Researcher: The target is a macro domain-containing protein from Gnathostomata, with this sequence: DISSMNEKITYVKGDLFACPKTDSLAHCISEDCRMGAGIAVLFKKKFGGVQELLNQQKKSGEVAVLKRDGRYIYYLITKKRASHKPTYENLQKSLEAMKSHCLKNGVTDLSMPRQGNPGS

The starting nanobody, numbered sequentially rather than by an antibody scheme, is: EVQLVESGGRLVRTGGSLRLSCAASGDTFRIDIVGWFRQAPGKEREVVAEIRVRSGSTWHADFVKGRFTISRDNAKNTVYLQMNSLKPEDTAVYYCGASAPISPMHLRFHWGQGTQVTVSS

Backbone model:
């Protein structure tokens, strides 16, 4: 049903677009920066920068960062490969790294659009 | 809403000591990390020290290790930076900053207005 699928796509985009445009954003990815499923596809389409992220060579537990439109886009590295499962420890470490970067760089608000999988 | 107010910045001589205070008010129960940061004219802001509110664990930048100590008074919702063996290169505006989760998907960061520390040679 094209109508049902269109509603599903609109819902996912609505979560990303519901975030204020001035907020910095965060979502989880793997070290390989594949971004092949879930909200990560929208981040890749909207902000690009896959090679820029790969060049940062971030490991699980770290965070990769792009600067776009006067704000920061954070890529929490929670697993080694897209097919792996994230760990709580790596998510926690990535979040701490992100918060420190936000504080250092004067970020006031950060949104993590909903996506159903912490590893997306 | 969270408000942060720094105090204690002043002119001191090289080798001197100073204690900065960061008083938090408002919805402070959400604060999870408080940090001290500094910015000298023409330089990027840099992190000096951080404290995790619930655990009390701390972190200090290498350039201040052994000289500066971050601490917290839970009863007063106040975070301190004890600064010893001050050097001219410590001259900067010192800011406190705090991270506060607003919801599972939204973090807010709060900043004070800063307090000037000047270390004379």

Modeller: All structures and outcomes here are computed predictions, untested by experiment.

Researcher: The first trial changes the binder's alanine 98 to tyrosine and leucine 107 to arginine, both in CDR3. What happens?

Modeller: Predicted affinity decreases. Ala98 grazes the target's Leu103, while Leu107 rests against its Lys99, Leu110 and Met112. The variant has no reliable pose, so crowding by tyrosine and charge in a greasy patch are both only possible explanations.

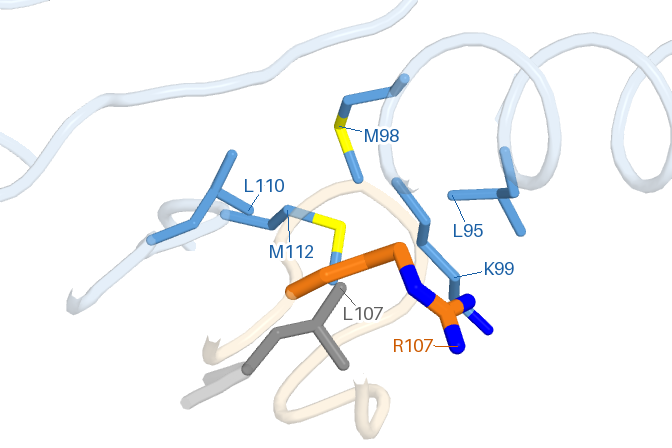
Leucine 107 to arginine, overlaid on the earlier pose near target Lys99, Leu110 and Met112, with the old side chain gray, the new orange and target residues blue. Dashes in these pictures mark polar contacts in a single prediction; the discussion ignores those that don't recur across predictions.

Researcher: What about glycine 97 to alanine with phenylalanine 109 to leucine, also in CDR3?

Modeller: The pair is predicted to be very harmful. Gly97 only brushes target Leu103, but Phe109 nestles among the target's Lys99, Cys102, Leu103, Val107 and Thr108. Leucine may underfill that space, though either mutation could be responsible.

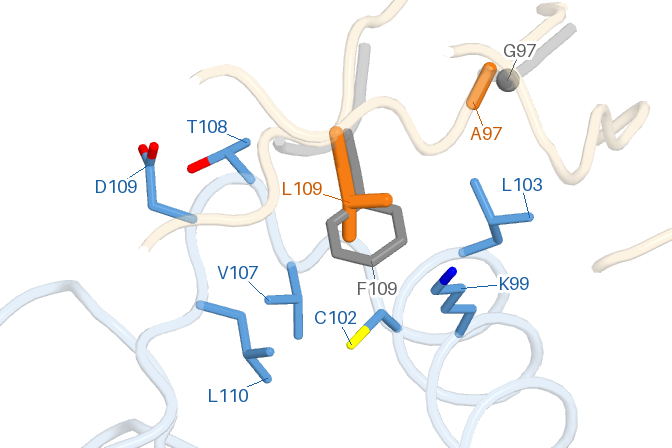
Phenylalanine 109 to leucine and glycine 97 to alanine, with target Cys102, Leu103 and Val107.

Researcher: And aspartate 32 to glycine, in CDR1?

Modeller: Binding becomes far less likely, by the model. Asp32 forms a salt bridge with Lys99 on the target's helix. Glycine cannot supply that charge, and the binder's placement becomes uncertain, suggesting the bridge is an anchor.

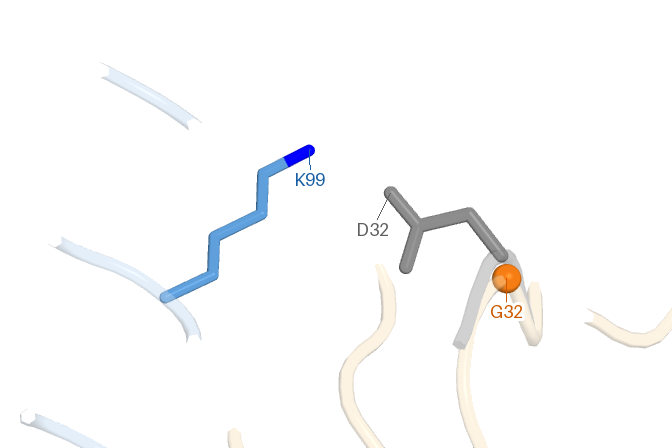
Aspartate 32 to glycine, beside target Lys99.

Researcher: Suppose aspartate 32 to glutamate comes with arginine 108 to glutamate, in CDR3.

Modeller: Predicted affinity decreases sharply. Both original residues form salt bridges, Asp32 with target Lys99 and Arg108 with target Asp109. One mutation lengthens an acid, and the other puts like charges together. Repulsion is plausible, but their effects cannot be separated.

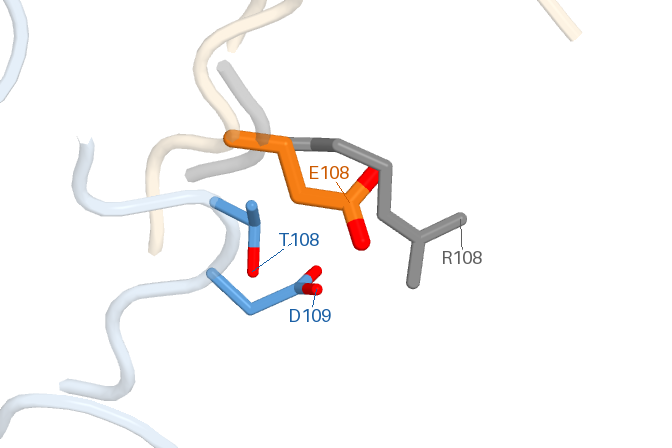
Arginine 108 to glutamate, overlaid on the earlier pose beside target Thr108 and Asp109.

Researcher: How does isoleucine 33 to aspartate fare in CDR1?

Modeller: It is predicted to be harmful. Ile33 lies against target Lys99, and with aspartate no dependable pose emerges. An acid might seem suited to lysine, but it probably sacrifices packing along the lysine's hydrocarbon stem and may repel target Glu96.

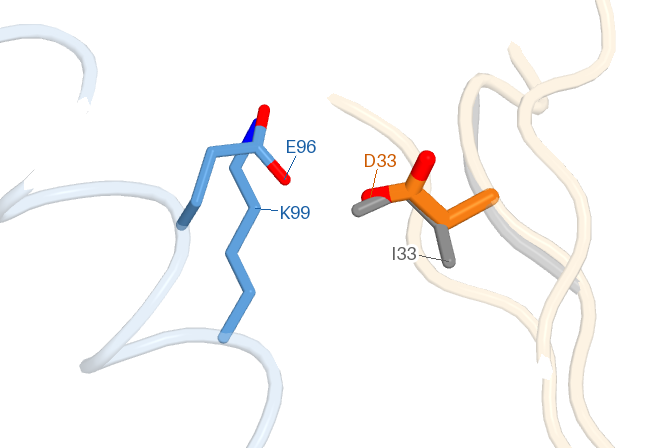
Isoleucine 33 to aspartate, overlaid on the earlier pose near target Glu96 and Lys99.

Researcher: What of leucine 107 to aspartate with phenylalanine 109 to methionine?

Modeller: By the model, this variant is much less likely to bind. Besides packing, Leu107 and Phe109 make backbone hydrogen bonds to target Leu110 and Thr108, respectively. Burying a charge, or trading a rigid ring for a flexible chain, could unsettle that pairing.

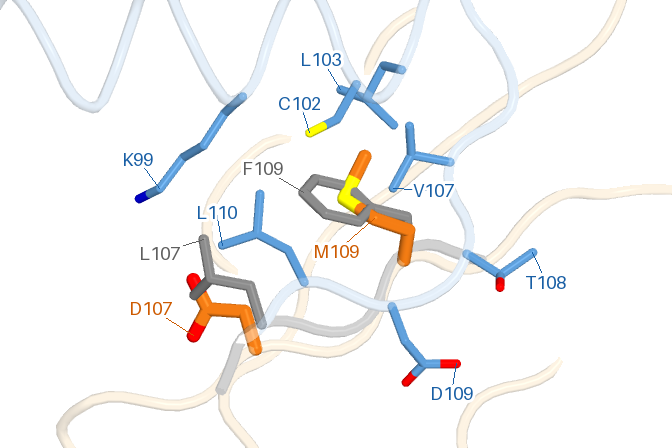
Phenylalanine 109 to methionine and leucine 107 to aspartate, overlaid on the earlier pose near target Leu103, Thr108 and Leu110.

Researcher: And leucine 107 to tryptophan?

Modeller: That is predicted to be harmless, with no clear gain, so the starting design remains the baseline. Tryptophan keeps leucine's contacts and backbone bond, and also reaches target Leu95 and Met98. However, binder Met105 loses its packing against target Arg114, as does binder Arg108 against target Asp109, perhaps cancelling the benefit.

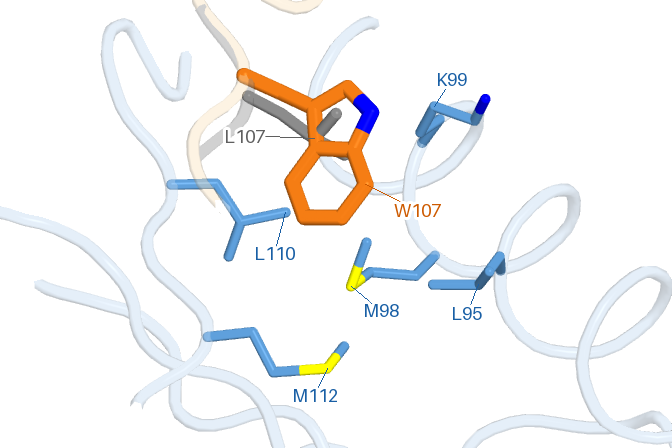
Leucine 107 to tryptophan, among target Leu95, Met98, Lys99, Leu110 and Met112.

Researcher: In CDR2, what does arginine 52 to tyrosine do?

Modeller: Predicted affinity increases, and Tyr52 joins the baseline. The salt bridge to target Glu96 disappears, but tyrosine still leans on that residue, and binder Met105 gains contact with target Pro113. The bridge may be worth little, since pairing charges means stripping water from both.

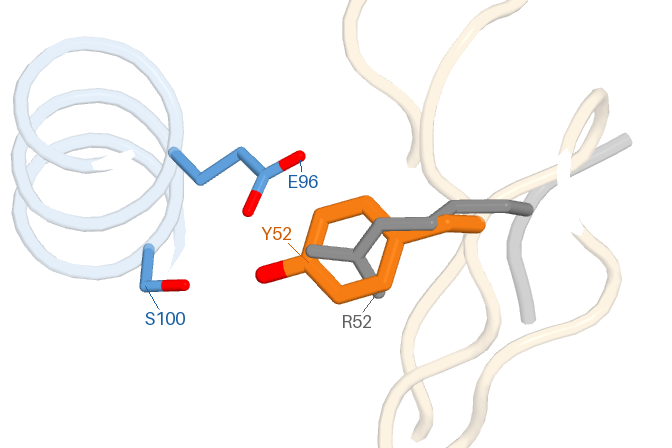
Arginine 52 to tyrosine, near target Glu96 and Ser100.

Researcher: On that baseline, what about glycine 97 to phenylalanine?

Modeller: A large decrease in affinity is predicted. Gly97 lies just within reach of target Leu103, and the variant cannot be placed confidently. There is probably no room for a ring there.

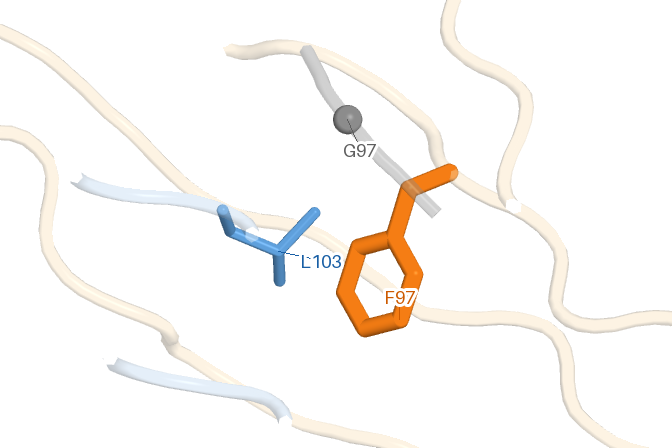
Glycine 97 to phenylalanine, beside target Leu103.

Researcher: How about aspartate 32 to proline with arginine 108 to lysine?

Modeller: Together they are predicted to be very harmful. Lysine retains the positive charge facing target Asp109, though with different geometry. Proline removes the acid that pairs with target Lys99 and constrains the backbone. Either could contribute.

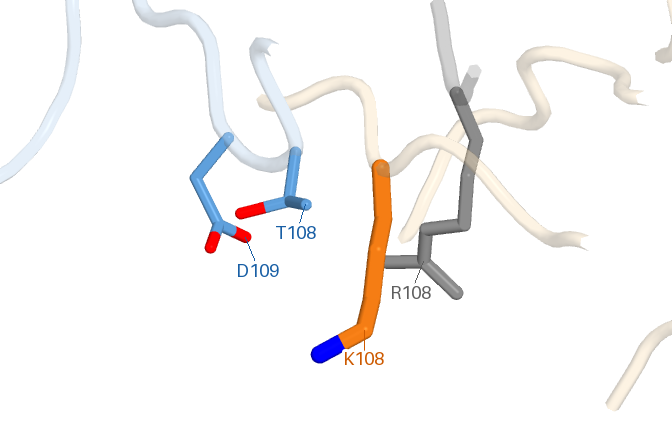
Arginine 108 to lysine, near target Thr108 and Asp109.

Researcher: What does phenylalanine 109 to leucine do alone?

Modeller: It makes binding far less likely, by the model. The ring's seat between the target's helix and its Val107 and Thr108 gives way to an uncertain pose. Leucine is hydrophobic too, so size or flat aromatic shape seems to matter.

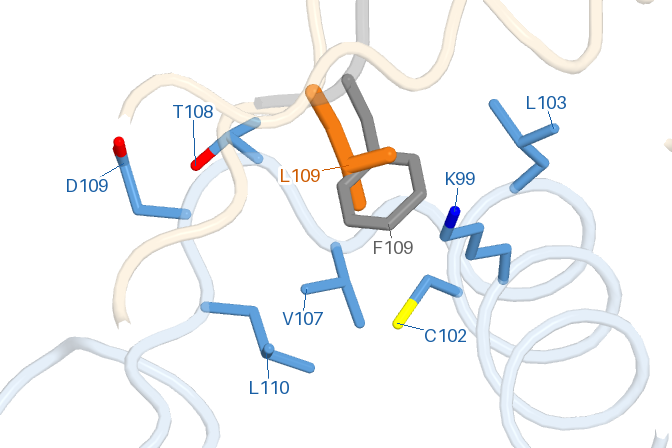
Phenylalanine 109 to leucine, among target Lys99, Cys102, Leu103, Val107 and Thr108.

Researcher: And isoleucine 33 to histidine?

Modeller: This mutation is predicted to be helpful and is carried forward. In the Tyr52 baseline, Ile33 only skims target Lys99 and Leu103. Histidine settles against the target's Lys99 and Ser100, although binder Met105 loses its contact with target Pro113. A flat, polar ring may suit this partly polar surface better than isoleucine or a short acid.

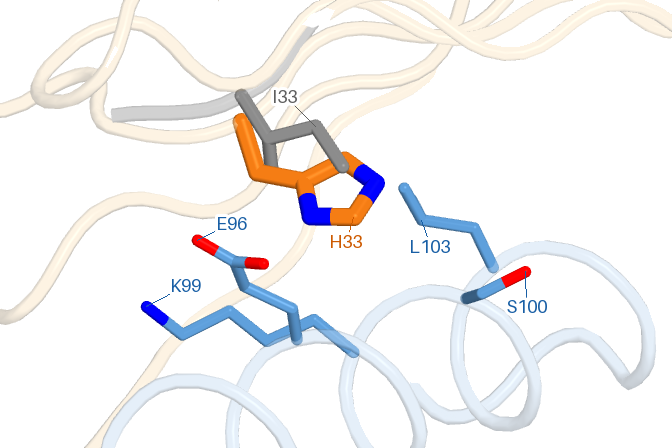
Isoleucine 33 to histidine, with target Glu96, Lys99, Ser100 and Leu103.

Researcher: What follows from leucine 107 to glutamate with arginine 108 to serine?

Modeller: Predicted affinity decreases steeply. Glutamate brings charge to where leucine meets target Leu110 and Met112, and serine cannot form arginine's salt bridge to target Asp109. Both are plausible costs, but neither is isolated.

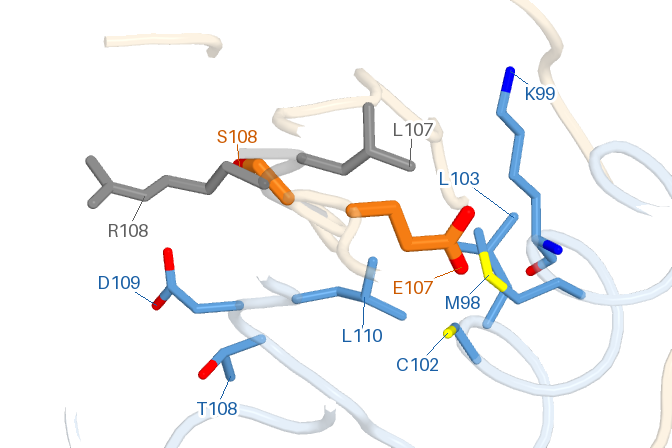
Leucine 107 to glutamate and arginine 108 to serine, overlaid on the earlier pose near target Lys99, Asp109 and Leu110.

Researcher: What about tyrosine 52 to asparagine with arginine 54 to glycine, both in CDR2?

Modeller: The variant is more likely to bind, by the model, and becomes the baseline. Asn52 keeps the packing against target Glu96 and adds a hydrogen bond to it. Arg54 only grazes target Tyr88, and Gly54 makes no lasting contact. The new bond may help, but the gain belongs to the pair.

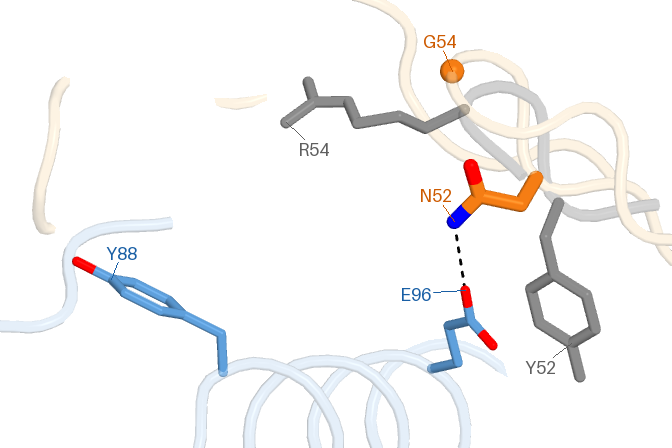
Tyrosine 52 to asparagine and arginine 54 to glycine, with target Tyr88 and Glu96.

Researcher: How does aspartate 32 to asparagine compare?

Modeller: Predicted affinity decreases. The salt bridge with target Lys99 dwindles to a glancing contact. Asparagine has nearly aspartate's shape, which points to the negative charge as the useful feature.

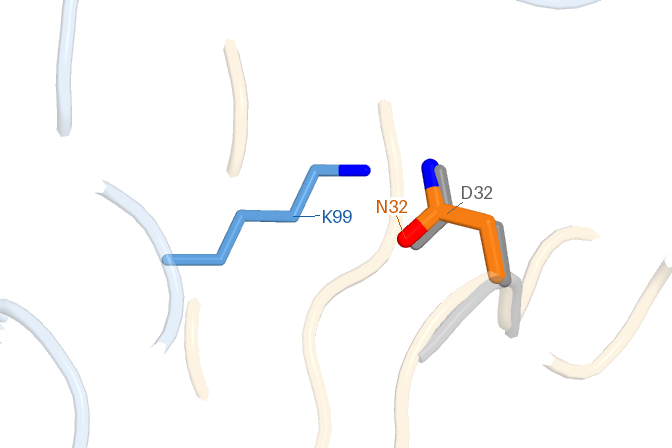
Aspartate 32 to asparagine beside target Lys99, with the old binder overlaid on the new pose.

Researcher: And aspartate 32 to proline with asparagine 52 to aspartate?

Modeller: The combination is predicted to be very harmful. It removes the acid paired with target Lys99 and puts another where Asn52 hydrogen-bonds to target Glu96. Lost attraction and new repulsion could both matter, though there is no trustworthy pose to show it.

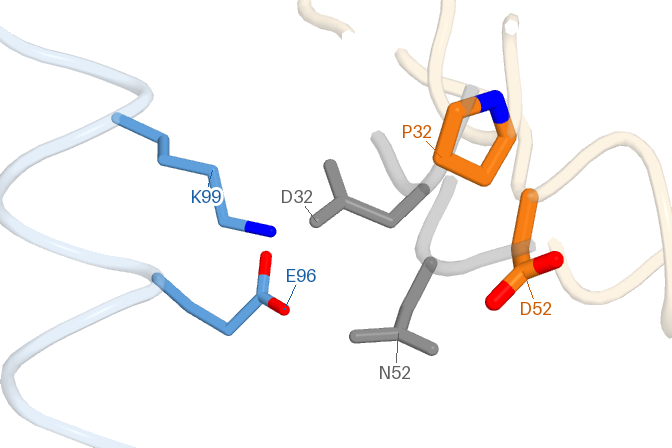
Asparagine 52 to aspartate and aspartate 32 to proline, with target Glu96 and Lys99.

Researcher: What happens with phenylalanine 109 to alanine?

Modeller: Modelled affinity decreases greatly. A methyl group cannot span the ring's contacts around target Cys102, Leu103 and Val107. As with leucine, the space is probably left underfilled.

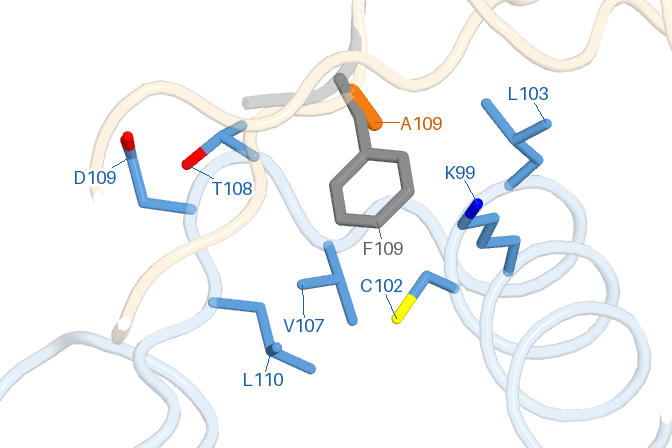
Phenylalanine 109 to alanine, overlaid on the earlier pose near target Cys102, Leu103 and Val107.

Researcher: Which design ranks highest overall?

Modeller: The one carrying isoleucine 33 to histidine, arginine 52 to asparagine and arginine 54 to glycine. By the model, it is far more likely to bind than the start, and its interface is confidently predicted. Its sequence is: EVQLVESGGRLVRTGGSLRLSCAASGDTFRIDHVGWFRQAPGKEREVVAEINVGSGSTWHADFVKGRFTISRDNAKNTVYLQMNSLKPEDTAVYYCGASAPISPMHLRFHWGQGTQVTVSS

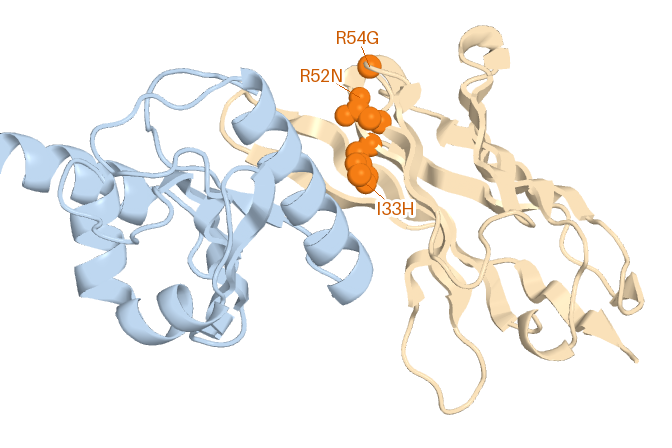
The final complex, with the target pale blue, the binder pale orange and side chains that differ from the start as orange spheres.

Researcher: So what does this target want from a binder?

Modeller: The predictions favor a CDR3 whose Met105, Leu107 and Phe109 pair backbone to backbone with the target's Met112, Leu110 and Thr108. Binder position 109 prefers phenylalanine to smaller hydrophobic residues, while 107 accepts leucine or tryptophan. Binder His106 and Arg108 offer target Asp109 a hydrogen bond and a salt bridge.

Along the target's helix, they favor aspartate at binder position 32 and histidine at 33, both against Lys99, and a neutral polar residue at 52 against Glu96, best as asparagine alongside Gly54. The framework's Phe37 and Trp111 cover target Leu103, and its Glu50 hydrogen-bonds to target Ser100, though no trial varies them.

In the binder, the predictions argue against losing the charge at 32, an acid at 33, a bulky ring at 97 and shrinking 109. Charge at 107 and replacements for Arg108 also look unfavorable, but that evidence comes only from paired mutations.